# A minibinder for a peptidase M1 leukotriene A4 hydrolase/aminopeptidase C-terminal domain-containing protein

Target sequence: MQNYVTFHGCGKIVPDQLVLLLDLLLEEKTFCAKTLQCLKKTYTLQEQDAEVRHRWCELVIKHKYTPSYKDVETFLLQDQAMGVYLYGELMVNEDARQQELAHRCFAAVRDQMDVSCVKVVGEMLF

Starting binder: DERSRIRRLISRVRESGSTSDIISFLRILIRELDAIVSSGDDDEDDEDIIEFILEAINPVLQLIA

Computed backbone of the complex, before any changes:
């Protein structure tokens, strides 16, 4: 198990601990963009396991953190099953940029998705 | 000072050992980080405190098995 962040030769941070941290962050109503930047850099959140990246994407969407919309796009293109949950979140903010991201990603992967997932996502987008 | 306060909180959490206290302290560290960053001061003094808080989060997370 590789360390994501090392602190003076201490132990390593594992995915479950990062999930806990991100779940706590998701409870907060607001964050400044620089806080999200620092956390992403410190824990290299875009390179973590899927459950960590999923929560990072939720945080990015919730706070409209535009610099990491690429991380959301990458996740939606790579993990169509877990990605189903993010499409609703992208549409609910009523943000044109997030809506465009959702439509673009769905168009790119719909032929690879399970039929039931295509139906669910289509109802969220249209 | 911020560093001394944070060190005292870490010491208290280590002595307590309860999961509830560890989670409460993580929320405090998260909010302190955001408060300092949100003050609108992008200067070098705040970067040192920000780095200190980010490095403090790891040992607190490691208390949760």
């Amino acid at each position: 198990m590789q360390n994501y962040v090392t602190f003076h030769g201490c132990g390593k941070i594992v995915p479950d601990q990062l999930v806990l941290l991100l779940d706590l962050l998701l409870e907060e109503k607001t964050f400044c963009a620089k806080t999200l930047q620092c956390l992403k850099k410190t824990y290299t959140l875009q390179e973590q396991d899927a459950e960590v990246r999923h929560r990072w994407c939720e945080l990015v969407i919730k706070h409209k953190y535009t610099p990491s919309y690429k991380d959301v796009e990458t996740f939606l293109l790579q993990d169509q099953a877990m990605g189903v949950y993010l499409y609703g979140e992208l549409m609910v903010n009523e943000d044109a940029r997030q809506q465009e991201l959702a439509h673009r990603c769905f168009a790119a992967v719909r032929d690879q998705m399970d039929v039931s997932c295509v139906k669910v996502v289509g109802e969220m987008l249209f | 000072d911020e560093r001394s306060r944070i060190r005292r909180l870490i010491s208290r959490v280590r002595e307590s050992g309860s999961t509830s206290d560890i989670i409460s302290f993580l929320r405090i560290l998260i909010r302190e980080l955001d408060a300092i960053v949100s003050s609108g001061d992008d200067d070098e003094d705040d970067e040192d405190i920000i780095e200190f808080i980010l490095e403090a989060i790891n040992p607190v997370l490691q208390l949760i098995a």

All structures here are computed, as is every verdict on whether a swap helps, hurts or preserves binding; nothing is measured.

## Binder helices 2 and 3

Q: The starting binder is the first parent, or running best. What do S38A in its helix 2 and N58T in helix 3 do?

A: Predicted binding holds steady, and the parent stays. N58 packs against the target's I13 and Y43 and hydrogen-bonds to Y43, whereas the shorter threonine only grazes them. Binder L54 gains contact with target L39, perhaps compensating. S38 has little contact to lose.

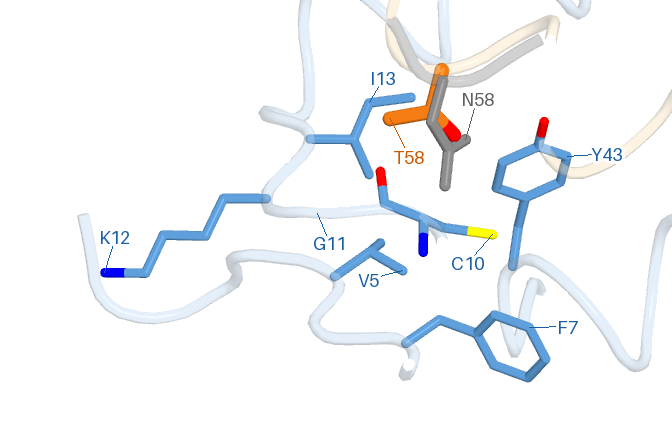
N58T near target I13 and Y43, with the old side chain gray, the new one orange and target residues blue. In every panel, a dashed line is a polar contact in that particular model; the description keeps to bonds found in a majority of the models.

Q: What about L26F, D34H and S38I, all in helix 2?

A: Computed binding goes down sharply, and the variant is dropped. No reliable pose emerges. In the parent, L26 rests on target L24, while D34 hydrogen-bonds to the target's T35 and C32 backbone. Histidine may fit that polar site poorly, but any of the swaps could be responsible.

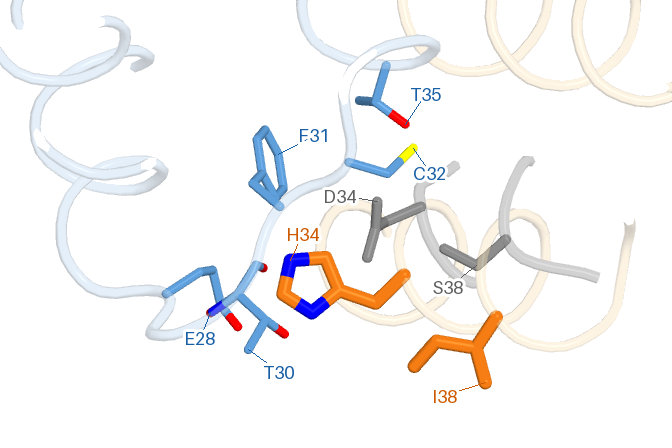
D34H and S38I near target F31, C32 and T35.

Q: How do E55D and Q62E in helix 3 fare?

A: The design ranks about level, so the parent remains. Position 55 leaves target F7, and position 62 loses its hydrogen bond to the target's G11 backbone. Neither contact seems essential.

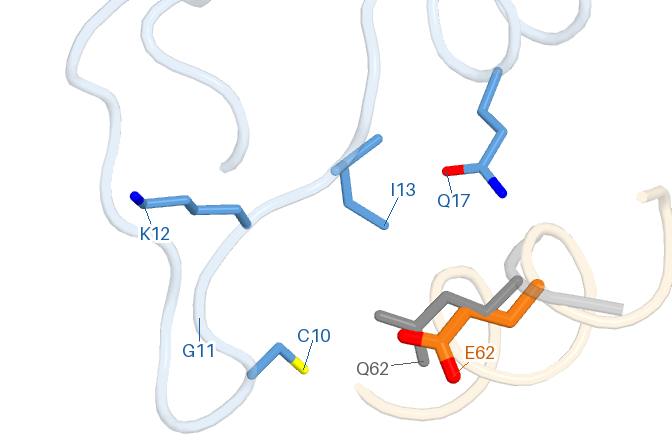
Q62E near target G11, I13 and Q17.

## Along the target's C32–Y43 stretch

Q: What happens with R12E in helix 1 and V37Y in helix 2?

A: Predicted binding is stronger, and this becomes the parent. Valine touches the target's C32 and K34; the broad tyrosine ring also reaches T35 and C38. That extra packing is the likely explanation, since position 12 makes no lasting contact either way, though the swaps are not tested separately.

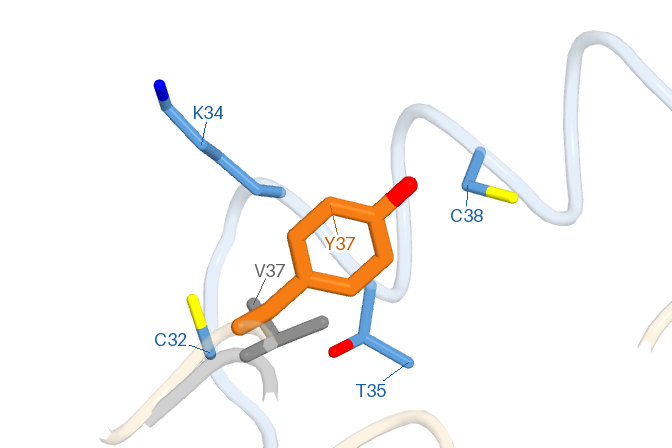
V37Y with target C32, K34, T35 and C38.

Q: Do L54F, N58H and P59G in helix 3 change anything?

A: Computed binding hardly moves, and the parent is kept. F54 extends beyond target C38 to L39, T42 and Y43, and H58 preserves the Y43 hydrogen bond. Meanwhile G59 leaves target F7, and binder I23 and L33 lose contacts, so gains and losses may cancel.

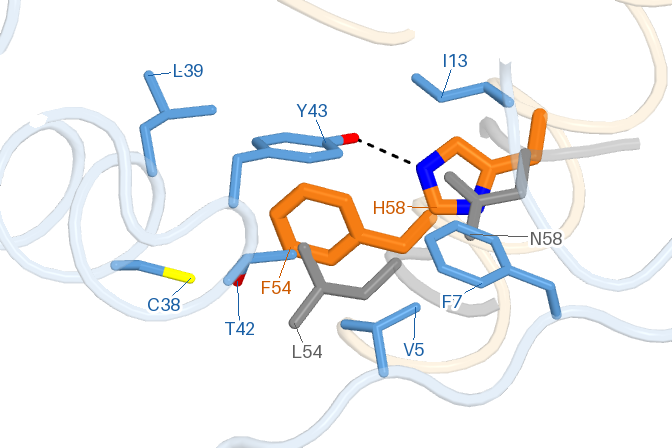
N58H and L54F near target F7, I13, C38, L39 and Y43.

Q: What if N58T is paired with E32L in helix 2?

A: The ranking is essentially unchanged, as is the parent. T58 packs on target I13 but lacks the Y43 hydrogen bond, which again appears dispensable. Binder position 32 has no stable contact as either residue.

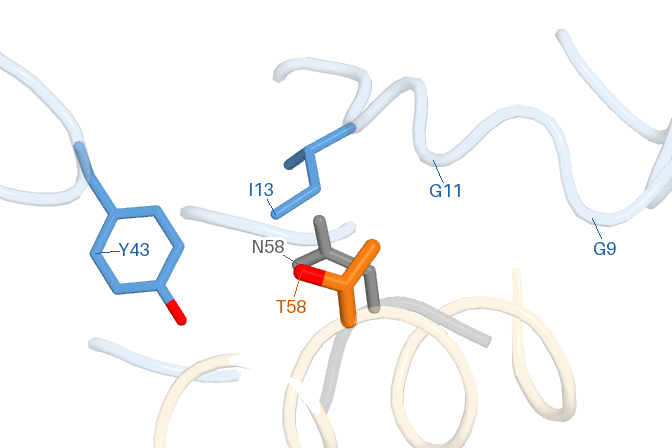
N58T near target I13 and Y43.

Q: How about I30F and Y37T in helix 2, with D42S in a loop?

A: The variant is predicted to bind more weakly and is set aside. F30 adds target L24 to its contacts. T37 hydrogen-bonds to target T35 but gives up much of the tyrosine's packing, and S42, being neutral, loses the salt bridge to target K34. Those losses plausibly outweigh the gains.

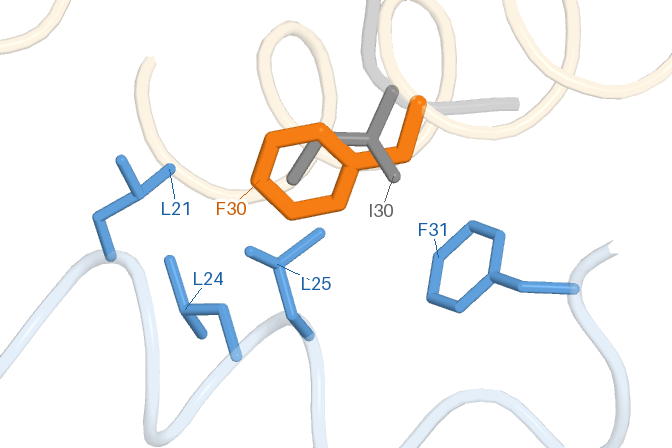
I30F among target L21, L24, L25 and F31.

Q: What comes of L33F and Y37H in helix 2?

A: This pair ranks lower, so the parent stands. The binder shifts: F33 keeps target T35 but loses L39, and H37 merely brushes C32. Losing the tyrosine may matter again, although the change at 33 could contribute as much.

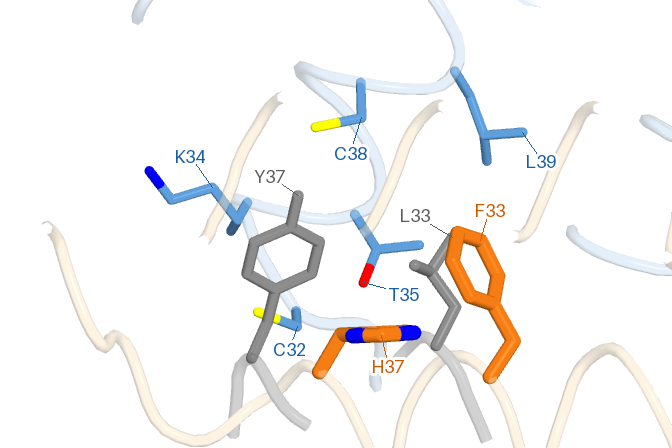
Y37H and L33F near target C32, T35, C38 and L39.

Q: And if L33F comes with its helix 2 neighbor R31H?

A: Predicted binding is much weaker, and neither swap is kept. H31 hydrogen-bonds to target E28 but, being mostly uncharged, loses arginine's salt bridge. F33 now reaches target C38 while binder L54 loses it. Both L33F variants fall behind, hinting that the ring crowds a spot suited to leucine.

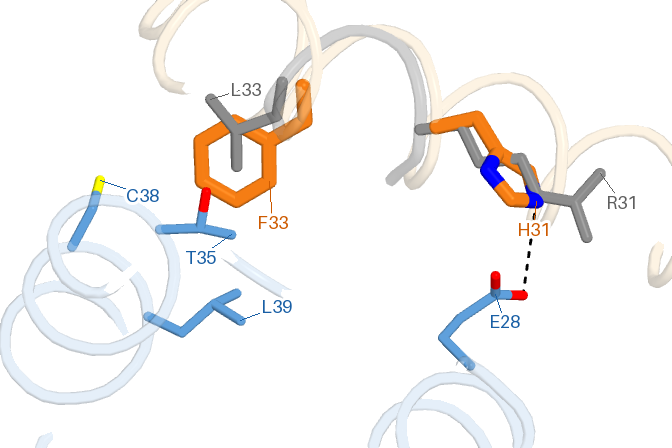
L33F and R31H with target E28, T35, C38 and L39.

## Helix 3 and the target's F7 loop

Q: What do F52G and E55D do in helix 3?

A: Computed binding stays much the same, leaving the parent in place. Both original residues only skim target F7. G52 makes no lasting contact, and D55 forms a hydrogen bond to target H8 with no evident net benefit.

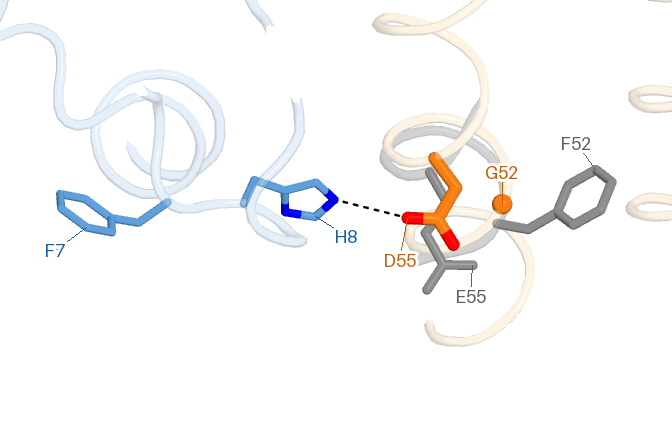
E55D and F52G near target F7 and H8.

Q: Do F52V and E55Q behave any differently?

A: These also rank alongside the parent and are not adopted. Neither new residue holds a target contact, suggesting that these positions are peripheral.

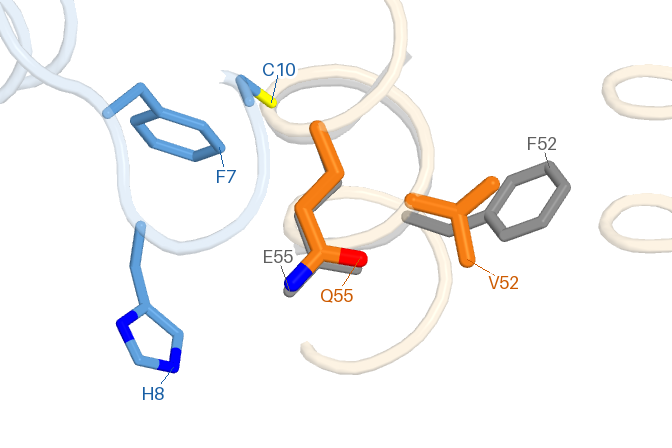
E55Q and F52V near target F7, H8 and C10.

Q: What about P59S and L63M, farther along helix 3?

A: Together they are predicted to strengthen binding, giving a new parent. Neither new side chain has a steady target contact, so the effect looks indirect. Binder L54 and N58 now reach target F7, and L61 regains a backbone hydrogen bond to target Q17. Removing proline may relax the helix, but the earlier P59G variant shows no gain, so the cause is unsettled.

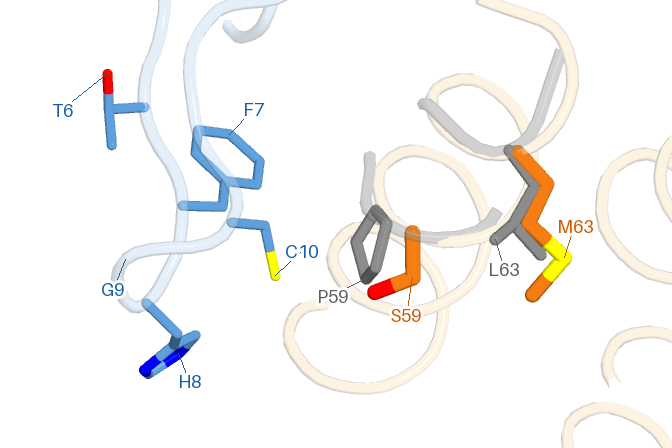
P59S and L63M near target F7, H8 and G9.

## The target's L20–L25 patch and its surroundings

Q: How do D34K in helix 2 and L61E in helix 3 fare?

A: Predicted binding is far weaker, and the parent is retained. The variant has no dependable pose. Lysine cannot accept hydrogen bonds as D34 can, and glutamate puts a charge where L61 packs against target I13 and L21. Either could be costly.

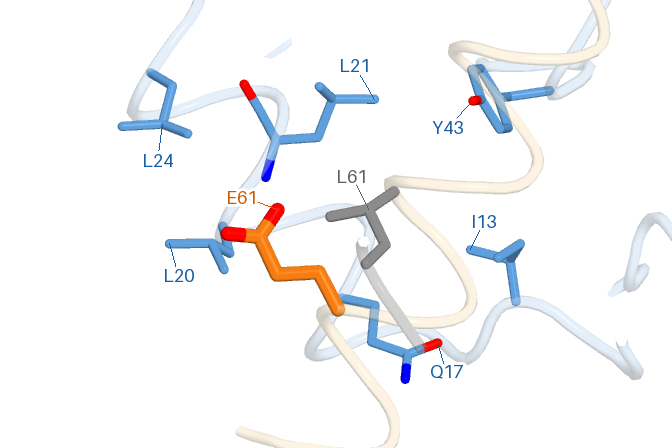
L61E laid onto the parent's pose, near target I13, Q17 and L21.

Q: What follows from I23V, L26W and R27G in helix 2?

A: The design ranks much lower and is discarded. The binder moves, with bulky W26 sitting on target L21 and L25 instead of L24, which V23 scarcely reaches. G27 loses the salt bridge to target E27, and glycine may also loosen the helix. The blame cannot be divided.

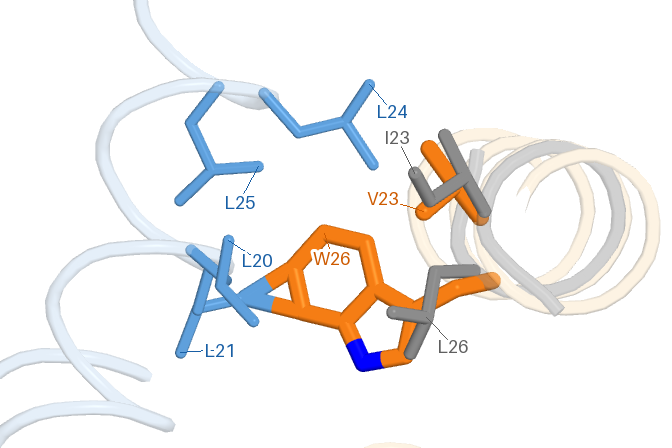
L26W and I23V near target L20, L21, L24 and L25.

Q: What happens with I49L and N58T in helix 3, plus I64V in the terminal loop?

A: Computed binding goes up, and all three enter the parent. T58 now packs on target Y4 and I13 and keeps the Y43 hydrogen bond. V64 stays on target L20 and adds a backbone hydrogen bond to Q17, while position 49 has no steady contact. Earlier N58T variants only draw level, so the gain may depend on the combination or the changed parent.

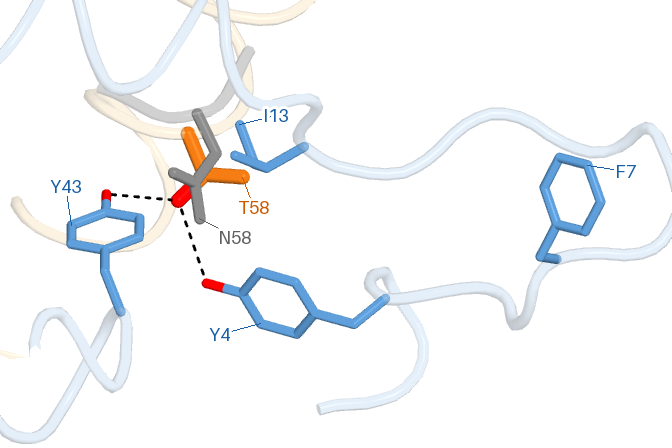
N58T with target Y4, F7, I13 and Y43.

Q: What about I23T and S38A in helix 2, with E55Q in helix 3?

A: Predicted binding is about the same, and the parent carries on. T23 packs on target L24, A38 just grazes target C32, and Q55 holds no contact. All three positions seem tolerant of these swaps.

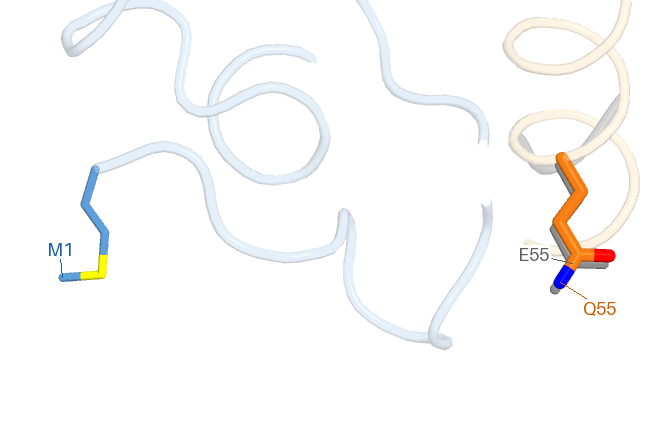
E55Q with target M1.

Q: How does the binder take L26E and I30E in helix 2, with L54S in helix 3?

A: Computed binding goes down steeply, so the swaps are rejected. No credible pose is found. In the parent, L26 and I30 cover the target's L20, L21, L24, L25 and F31, and L54 lies on C38 and T42. Burying glutamates against such an oily surface is probably expensive, and serine is small and polar as a substitute for leucine.

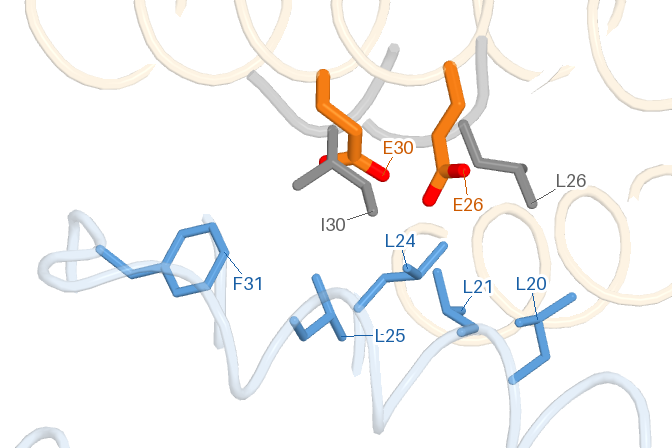
I30E and L26E laid onto the parent's pose, near target L21, L24 and F31.

Q: What do S16R, S38A and I57M, one in each helix, do?

A: The variant ranks about even, and the parent is unchanged. Flexible M57 packs more fully on target L21, without a clear payoff. R16 has no stable contact, and A38 remains marginal.

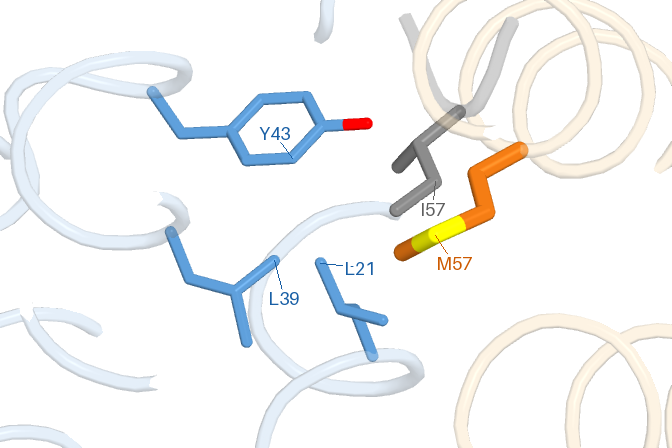
I57M near target L21, L39 and Y43.

## The whole interface

The best design carries R12E, V37Y, I49L, N58T, P59S, L63M and I64V. It is predicted to bind far more tightly than the start, with a confidently modelled interface.

Final binder: DERSRIRRLISEVRESGSTSDIISFLRILIRELDAIYSSGDDDEDDEDLIEFILEAITSVLQMVA

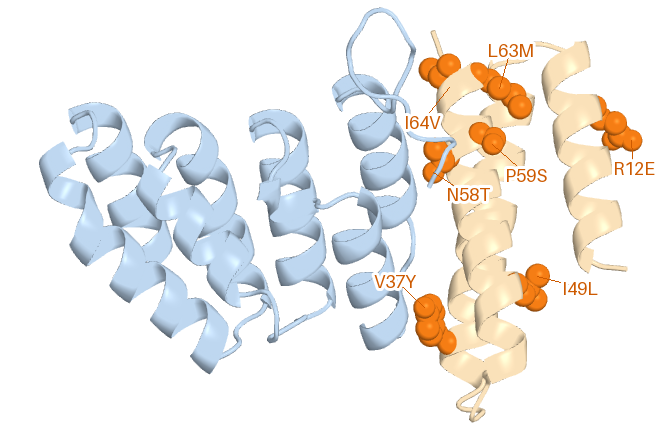
The final complex, with the target pale blue, the binder pale orange and side chains that differ from the start as orange spheres.

The predictions favor medium-sized aliphatic side chains at binder positions 26, 30 and 61 against the target's leucine patch, and leucine at 33 against T35 and L39. They favor tyrosine at 37 across target C32, K34, T35 and C38, with a hydrophobic residue at 54 nearby. Around this core, binder D34 hydrogen-bonds to target C32 and T35, R27 and R31 pair with target E27 and E28, and T58 and V64 reach target Y43 and Q17. Positions 52 and 55 look permissive.

Since every trial combines swaps, the warnings are inferences: avoid charges at 26, 30 and 61, aromatic rings at 26, 30 and 33, smaller residues at 37, and loss of D34 or either arginine.